Designing a minibinder against LptB

The target is the lipopolysaccharide export system ATP-binding protein LptB, from Pseudomonadota.

Target sequence: MTEAALETRHLAVSFGGVRATRDVSFSVAPKELVAIIGPNGAGKSTLLNLITGVLKPDSGQVLTAGKDITGWKPHHIVRAGIGRKFQVPSTFDDLSVRENIEVSVNGPGAARGGGMNVDTVLERVGLTAKADTLACNLSHGHRQWLEIGMVLALRPRVLLLDEPTAGMTPEETARTAEIARDVAQVCSVVAIEHDMSFVRALNCRTVVLHQGALLRDSDFQTISEDEEVRDIYLGRQT

Starting binder: DKIYKKLVKKFKPALKFASKIKDNKDDAKLFLAQKIAEYADLLNDEEYDEIKKMSKDFLEKNFDDDQ

Backbone model:
């Protein structure tokens, strides 16, 4: 029996009477690639914050590989195997690409027995040729790939990618989708996105959030043809 | 330790930004909690507690508790 790499059970939180997360239950299998989408305000950031311990839920549970991590502090959740690449760049500008990855490999968040081999990380995120380049000299897109690598270096069970293609060219977006699929061979990947071009390039199980609740959970083609999903993104319910 | 000092230098501007931009304590608290979480993979228990305390002390000094 394979336990879910990540599971939420009836997860809920409210702010001032507004139910930001209503009753969210879903699971991610080991080494599964999943996209979570929805318009701005759909609850994507709140869900990530509940999973990673930034917010505490009012009710419900978060589990990883059967372990209840609900309400744990963020640094303990990372050590339990949930890594998050945040939307805002957090690299060390005065260190090389290799050195940034080494910080994660040797850091307290790395999996038991240490992090992933640095050269393997470089290959998986497409930065081998840039290994000796300072992070401050990377393009926006390459810096995003470095951030993915820094989290991957921890050897997480689950890698959460928070809008990983923000500000990218179409070519960089397509390359980022390839990176996500490759990384999914070694850990579960959950990509949170608003941009449908990236989600289309991923072509994977797609979960739709709307108003803090799960609206859909299906393959991408089914989601792309769903009229209610299209209405939500197009604002036809104005 | 060397990395922690770099993280503290990155975190202090976030404190100042919170006081200038966030209208109330709850919004500032959420903003800083997310900033701390951005570093969670690089913080041991003592370092996490120290940065969390910096955030708490800042919030208490710069936002009156109206709740």
């Amino acid at each position: 029996m394979t336990e879910a790499a990540l599971e939420t059970r009836h997860l809920a939180v409210s702010f001032g009477g507004v139910r930001a997360t209503r009753d969210v239950s879903f699971s991610v299998a080991p080494k599964e690639l999943v996209a979570i989408i929805g318009p701005n305000g759909a609850g994507k950031s709140t869900l990530l914050n509940l999973i990673t311990g930034v917010l505490k839920p009012d009710s419900g549970q978060v589990l990883t590989a059967g372990k209840d991590i609900t309400g744990w502090k963020p640094h303990h959740i990372v050590r339990a195997g949930i890594g998050r690449k945040f939307q805002v760049p957090s690299t060390f500008d005065d260190l090389s690409v290799r050195e940034n990855i080494e910080v994660s490999v040797n850091g307290p968040g790395a999996a038991r027995g240490g992090g992933m081999n640095v050269d393997t990380v470089l290959e998986r995120v497409g930065l081998t040729a840039k290994a000796d380049t300072l992070a401050c000299n990377l393009s926006h897109g390459h810096r995003q790939w470095l951030e993915i690598g820094m989290v991957l270096a921890l050897r997480p069970r689950v890698l959460l990618l928070d809008e990983p293609t923000a500000g990218m060219t179409p070519e960089e977006t397509a390359r980022t989708a390839e990176i996500a699929r490759d990384v999914a061979q070694v850990c579960s990947v959950v990509a949170i996105e608003h941009d449908m071009s990236f989600v289309r390039a991923l072509n994977c199980r797609t979960v739709v959030l709307h108003q803090g609740a799960l609206l859909r959970d299906s393959d991408f083609q089914t989601i792309s043809e769903d009229e209610e999903v299209r209405d939500i993104y197009l604002g036809r319910q104005t | 330790d060397k990395i922690y000092k770099k993280l503290v230098k990155k975190f202090k501007p976030a404190l100042k930004f919170a006081s200038k931009i966030k209208d109330n304590k709850d919004d500032a608290k959420l903003f800083l909690a997310q900033k701390i979480a951005e570093y969670a993979d690089l913080l041991n228990d003592e370092e996490y507690d120290e940065i969390k305390k910096m955030s708490k002390d800042f919030l208490e000094k710069n936002f009156d508790d109206d709740q």

Every structure here is computed, and every outcome comes from comparing predicted interfaces rather than from measurement.

With lysine in place of the binder's Asp41, the predicted interface becomes stronger than that of the starting design. This loop residue keeps its backbone hydrogen bond to the backbone of the target's Gly109 and still rests on target Leu154, but lysine also reaches target Met150. A longer side chain with a hydrocarbon stem probably suits this nonpolar spot better than a short, charged carboxylate does. The variant becomes the running best.

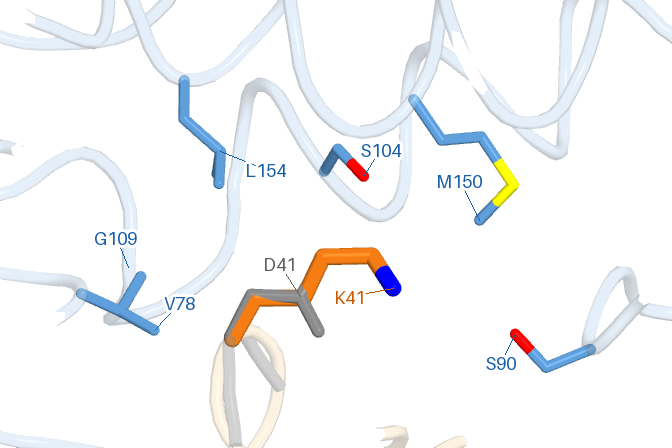
Lysine in place of binder Asp41 near target Gly109, Met150 and Leu154, with the old side chain gray, the new one orange and target residues blue. In every panel, a dashed line is a polar contact in that particular model; the discussion ignores those that don't recur across predictions.

For arginine in place of Lys10 together with lysine in place of Pro13, both in the binder's first helix, the prediction is better binding. In the running best, Lys10 only leans on the target's Phe92, whereas arginine keeps that contact and hydrogen bonds to the backbone of target Ser90 and Thr91. Position 13 has no lasting contact either way, though removing a proline may steady the helix. Either swap could be responsible, and both are carried forward.

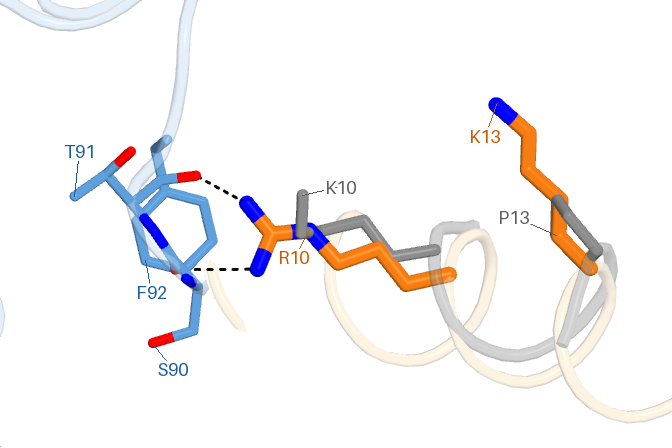
Arginine in place of binder Lys10 and lysine in place of Pro13, with target Ser90, Thr91 and Phe92.

With arginine in place of Glu38 in the binder's second helix and tyrosine in place of Asp45 in its third, modelled binding is far weaker than for the running best. The binder can no longer be placed reliably. Glu38 lies against the target's Phe86, while Asp45 hydrogen bonds to target His75 and His76 and forms a salt bridge with Arg79. Tyrosine cannot replace that charge pairing, a likely cause, though the arginine may contribute. Neither swap is kept.

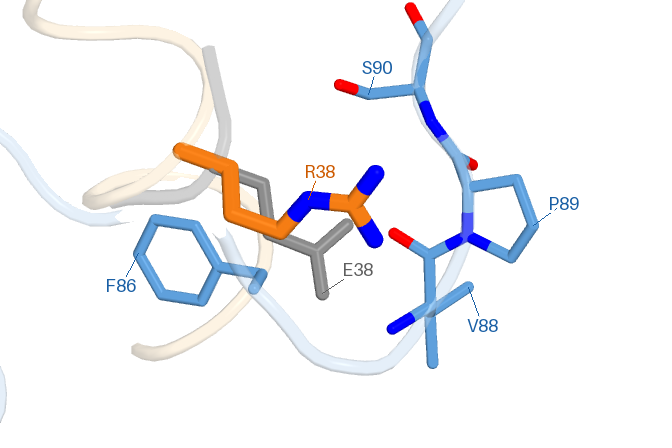
Arginine in place of binder Glu38, laid onto the earlier pose beside target Phe86, Val88, Pro89 and Ser90.

Putting phenylalanine in place of Tyr48 in the running best leaves its predicted grip about the same. Either ring on the third helix sits against the target's Lys73, Pro74 and His75, so the hydroxyl appears to add little. Tyr48 stays.

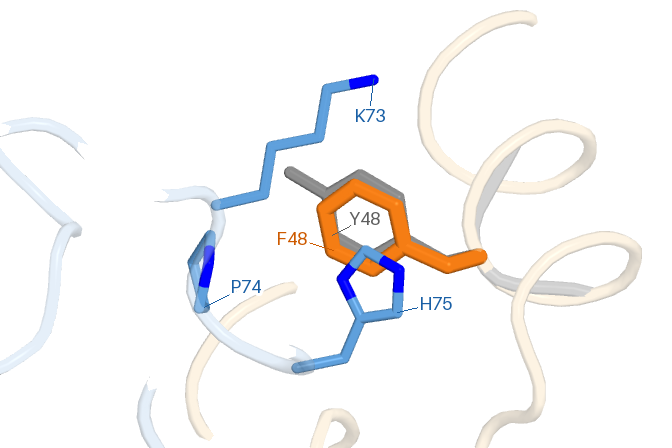
Phenylalanine in place of binder Tyr48, with target Lys73, Pro74 and His75.

With glutamate introduced in place of the binder's Leu7, computed affinity falls sharply. Leu7, in the first helix, presses on the target's Phe92, and the variant finds no dependable binding position. Covering an aromatic ring with a carboxylate probably costs both hydrophobic contact and the charge's hydration. Leu7 is retained.

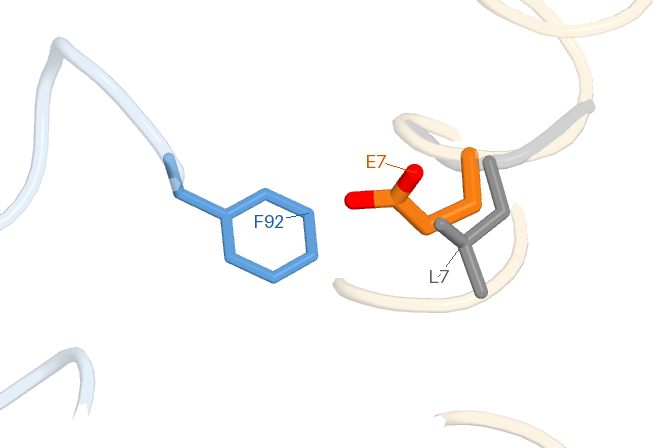
Glutamate in place of binder Leu7, laid onto the earlier pose next to target Phe92.

As a result of glutamine in place of binder Glu38 and phenylalanine in place of Tyr48, predicted affinity is neither gained nor lost. Glutamine still touches the target's Phe86, and adds contact with target Ser90 and a hydrogen bond to the backbone of Val88. Phenylalanine keeps the tyrosine's partners. The extra contacts bring no evident benefit, and the running best stands.

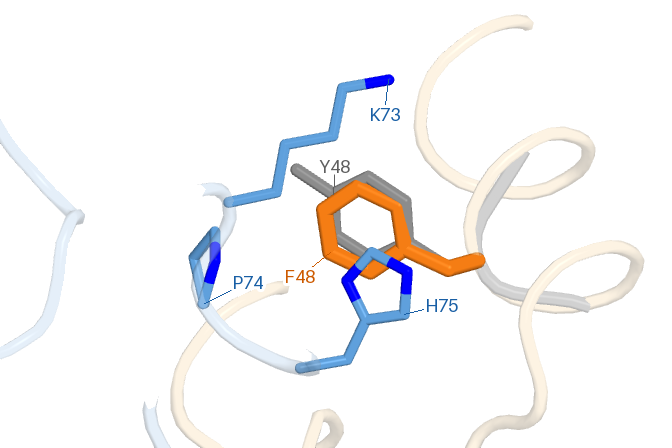
Phenylalanine in place of binder Tyr48, beside target Lys73, Pro74 and His75.

With glutamine in place of binder Glu38 and glutamate in place of Asp64, the modelled interface becomes neither stronger nor weaker. Glutamine again meets the target's Phe86, Val88 and Ser90, while position 64, in a loop near the binder's end, holds no steady contact with either residue. Binder Lys41 loses touch with target Met150, so that contact may not be essential. Neither swap is adopted.

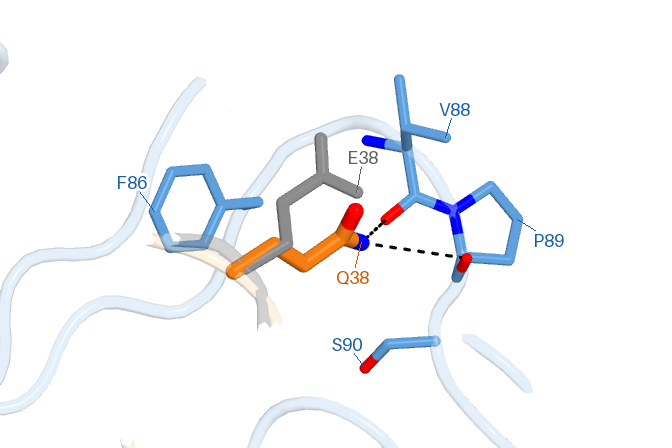
Glutamine in place of binder Glu38, with target Phe86, Val88, Pro89 and Ser90.

For asparagine in place of binder Leu7 plus glutamate in place of Asp45, the prediction is much worse binding. The binder shifts, and neither new residue holds on to the target, giving up target Phe92 on one side and His75, His76 and Arg79 on the other. Binder Ile3 also leaves Phe92, and binder Lys41 leaves target Met150. Asparagine is probably too polar for its spot, and glutamate may be too long despite keeping the charge, but the effects cannot be separated. The variant is dropped.

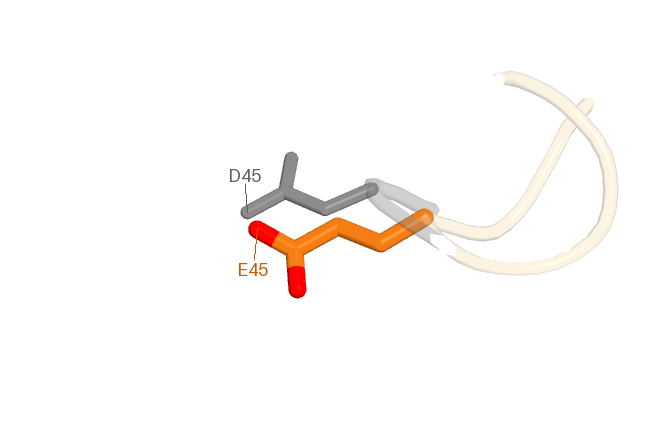
Glutamate in place of binder Asp45, with the old binder laid onto the new pose and no target residue close enough to draw.

With leucine in place of binder Arg10 and arginine in place of Leu42, expected binding is far weaker than for the running best. Leu10 still touches the target's Phe92, but its side chain cannot hydrogen bond to the backbone of target Ser90 and Thr91. Arg42, in the loop after the second helix, gains a bond to the Ser90 backbone, yet brings a charge against target Phe92 and Val103, where leucine is a natural fit. Elsewhere, binder Glu38 picks up Ser90 and binder Lys41 loses target Met150. The lost bonds, the crowded charge or both could explain the drop, and neither swap is kept.

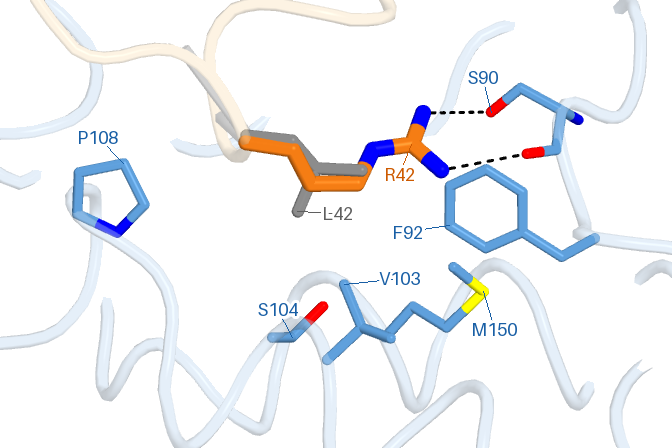
Arginine in place of binder Leu42, with target residues including Ser90, Phe92, Val103 and Met150.

Grafting leucine in place of Ala33 and glycine in place of Leu42 onto the running best greatly loosens its predicted grip. No trustworthy arrangement of the complex emerges. Ala33, in the second helix, only grazes the target's Val54, and leucine may not fit there. Glycine removes the side chain that covers target Phe92 and Val103 and may also make the loop floppier. The blame cannot be divided, and both swaps are discarded.

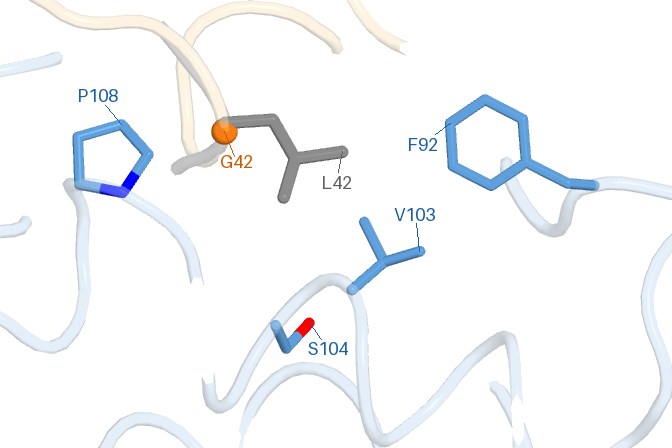
Glycine in place of binder Leu42, laid onto the earlier pose near target Phe92, Val103, Ser104 and Pro108.

With methionine introduced in place of binder Lys35 and aspartate in place of Tyr48, computed affinity falls steeply. The binder's position on the target becomes uncertain. Lys35, in the second helix, merely brushes the target's Val88, so suspicion falls mainly on position 48, where a small acid cannot supply a ring's broad contact with target Lys73, Pro74 and His75. The running best is unchanged.

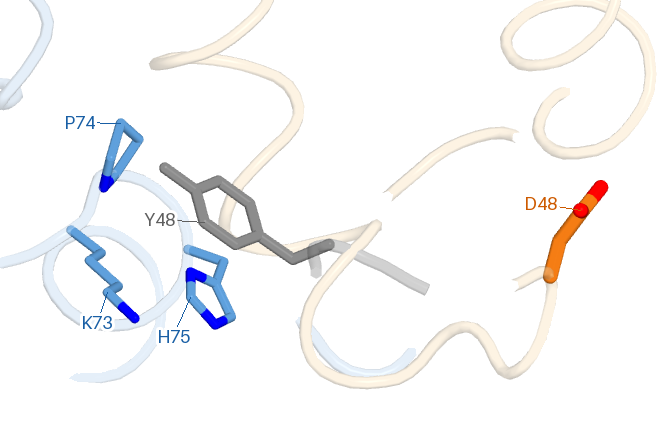
Aspartate in place of binder Tyr48, laid onto the earlier pose beside target Lys73, Pro74 and His75.

As a result of leucine in place of binder Ile3 and asparagine in place of Asp45, a great deal of predicted affinity is lost. The variant has no convincing docked position. Ile3, in the first helix, fits against the target's Phe92 and Val103, and leucine keeps its greasiness while changing its shape. Asparagine keeps roughly the shape of Asp45 but cannot form the salt bridge with target Arg79. The missing charge is a plausible cause, though it is not tested alone. Neither swap goes forward.

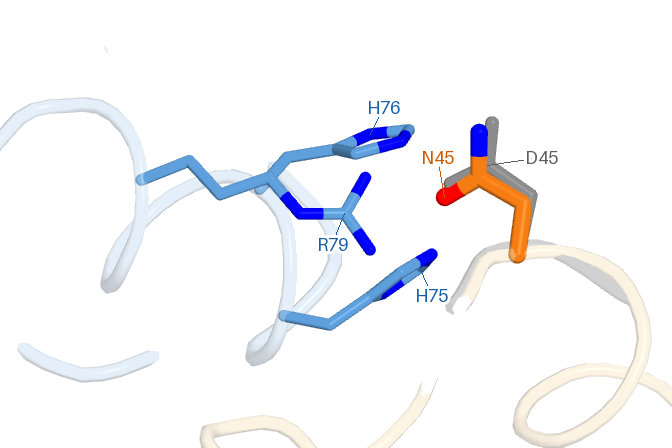
Asparagine in place of binder Asp45, laid onto the earlier pose with target His75, His76 and Arg79.

With tyrosine in place of binder Lys41 and aspartate in place of Asn44, the modelled interface is neither stronger nor weaker. Tyrosine keeps the backbone bond to the target's Gly109 and the contact with Leu154, and trades target Met150 for Val78. This suggests that position 41 needs nonpolar reach more than a positive charge. Loop position 44 only skims target His75, Arg79 and Pro108 in both forms. The running best stays.

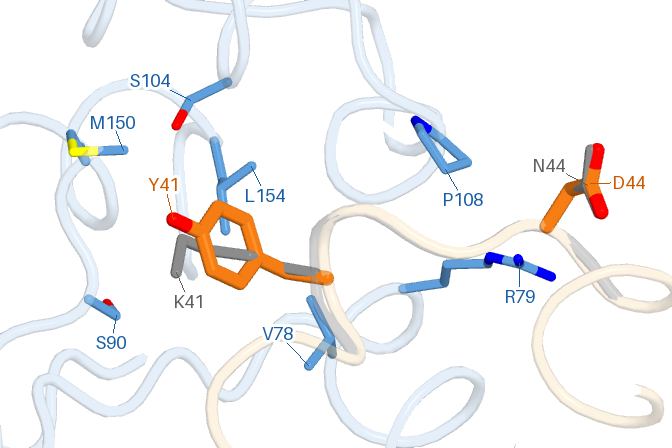
Tyrosine in place of binder Lys41 and aspartate in place of Asn44, with target residues including Val78, Arg79, Pro108, Met150 and Leu154.

For glutamate in place of binder Gln34 along with tyrosine in place of Lys41, the prediction is no real difference. Position 34, in the second helix, gives up its contact with the target's Phe86 for a hydrogen bond to target Asn49, while tyrosine again settles on target Val78 and Leu154. The exchanges seem roughly even, and neither is taken up.

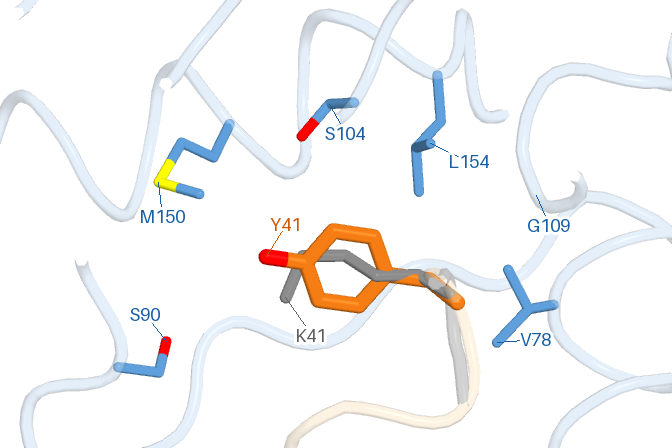
Tyrosine in place of binder Lys41, with target residues including Val78, Gly109, Met150 and Leu154.

With leucine in place of binder Glu38 and serine in place of Asn44, expected binding is about the same as for the running best. Leucine keeps the target's Phe86 and adds Ser90, so the acid at position 38 looks dispensable. Serine remains at the fringe of the interface, as asparagine does. Neither swap is kept.

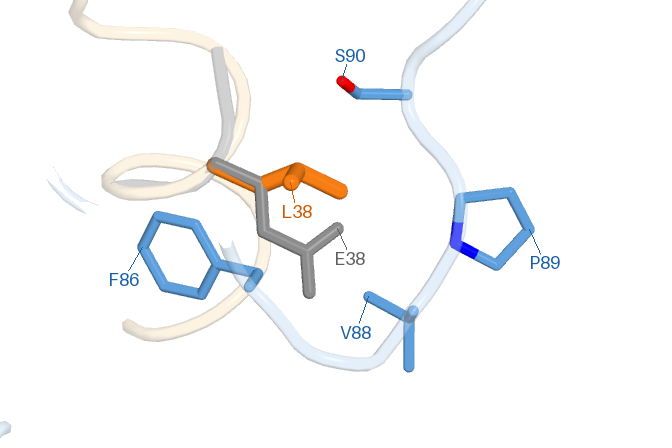
Leucine in place of binder Glu38, with target Phe86, Val88, Pro89 and Ser90.

Grafting phenylalanine in place of Ala37 and methionine in place of Leu42 onto the running best loosens its computed grip severely. Ala37, in the second helix, nestles against the target's Pro74 and Phe86. Phenylalanine touches these as well as target Thr52, Val54, Val78 and Arg84, while methionine keeps leucine's contacts with target Phe92 and Val103. The contacts alone do not explain the loss. The ring may crowd a tight site, or the flexible methionine may fit less well. The variant is set aside.

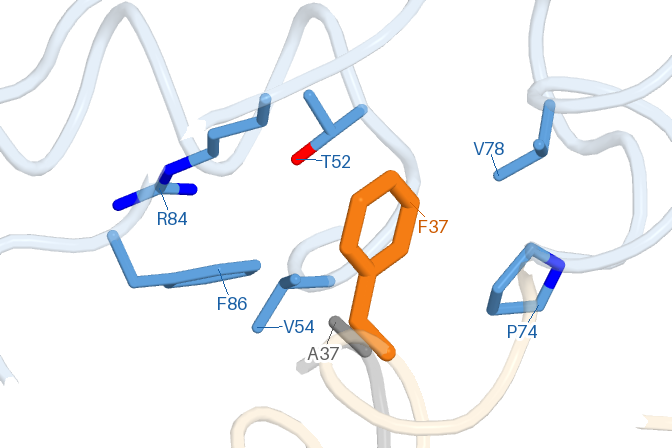
Phenylalanine in place of binder Ala37, among target Thr52, Val54, Pro74, Val78, Arg84 and Phe86.

With leucine introduced in place of the binder's Ile51, predicted affinity holds steady. Neither side chain at this third-helix position makes lasting contact with the target, which fits the lack of effect. Ile51 stays.

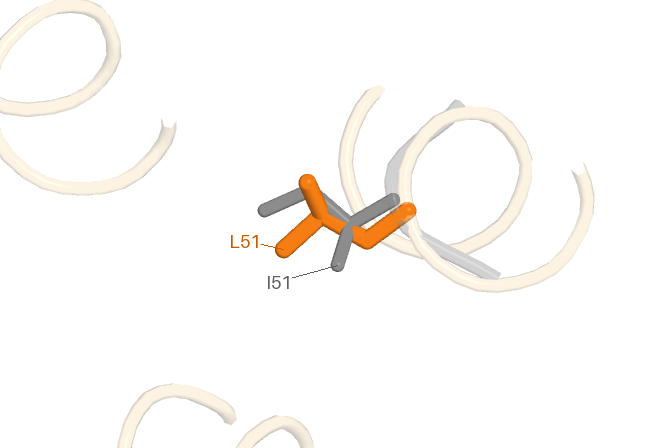
Leucine in place of binder Ile51, with no target residue close enough to draw.

The best design overall is the second variant, with lysine in place of Asp41, arginine in place of Lys10 and lysine in place of Pro13. It is predicted to bind better than the start, and its interface is modelled with confidence.

Final binder: DKIYKKLVKRFKKALKFASKIKDNKDDAKLFLAQKIAEYAKLLNDEEYDEIKKMSKDFLEKNFDDDQ

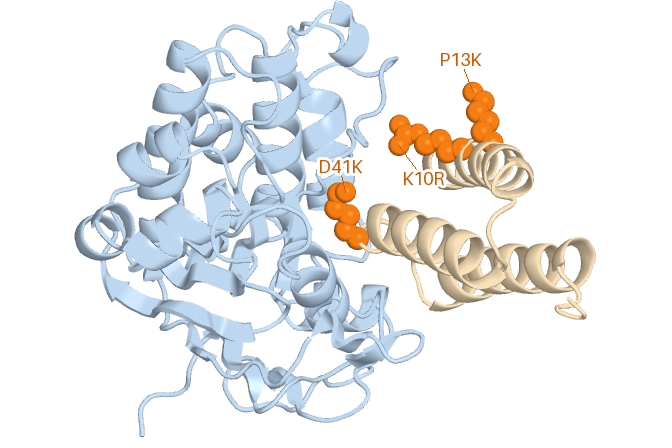
The whole final complex, with the target pale blue, the binder pale orange and the side chains that differ from the start as orange spheres.

The predictions favor a binder that covers the target's Phe92 and Val103 with nonpolar side chains, here Ile3, Leu7 and Leu42. The clearest evidence is at binder position 7, where glutamate alone is very damaging. Beside this patch they favor arginine at binder position 10, bonding to the backbone of target Ser90 and Thr91, although its gain comes together with the swap at Pro13. At binder position 41 they prefer a side chain long enough to reach the nonpolar surface around target Leu154: lysine beats aspartate, and tyrosine appears comparable to lysine.

Around the target's His75, the predictions favor keeping binder Asp45, paired with target Arg79, and an aromatic ring at binder position 48, either tyrosine or phenylalanine. Every variant that changes binder Leu42 or Asp45 fares far worse, as do those with a bulky ring at 37 or an acid at 48. Each carries a second swap, so these are changes to avoid rather than proven causes. Binder positions 34, 44, 51 and 64 tolerate the mild swaps tried, and 38 accepts glutamine or leucine, but none of those variants improves predicted binding, even where contacts are added.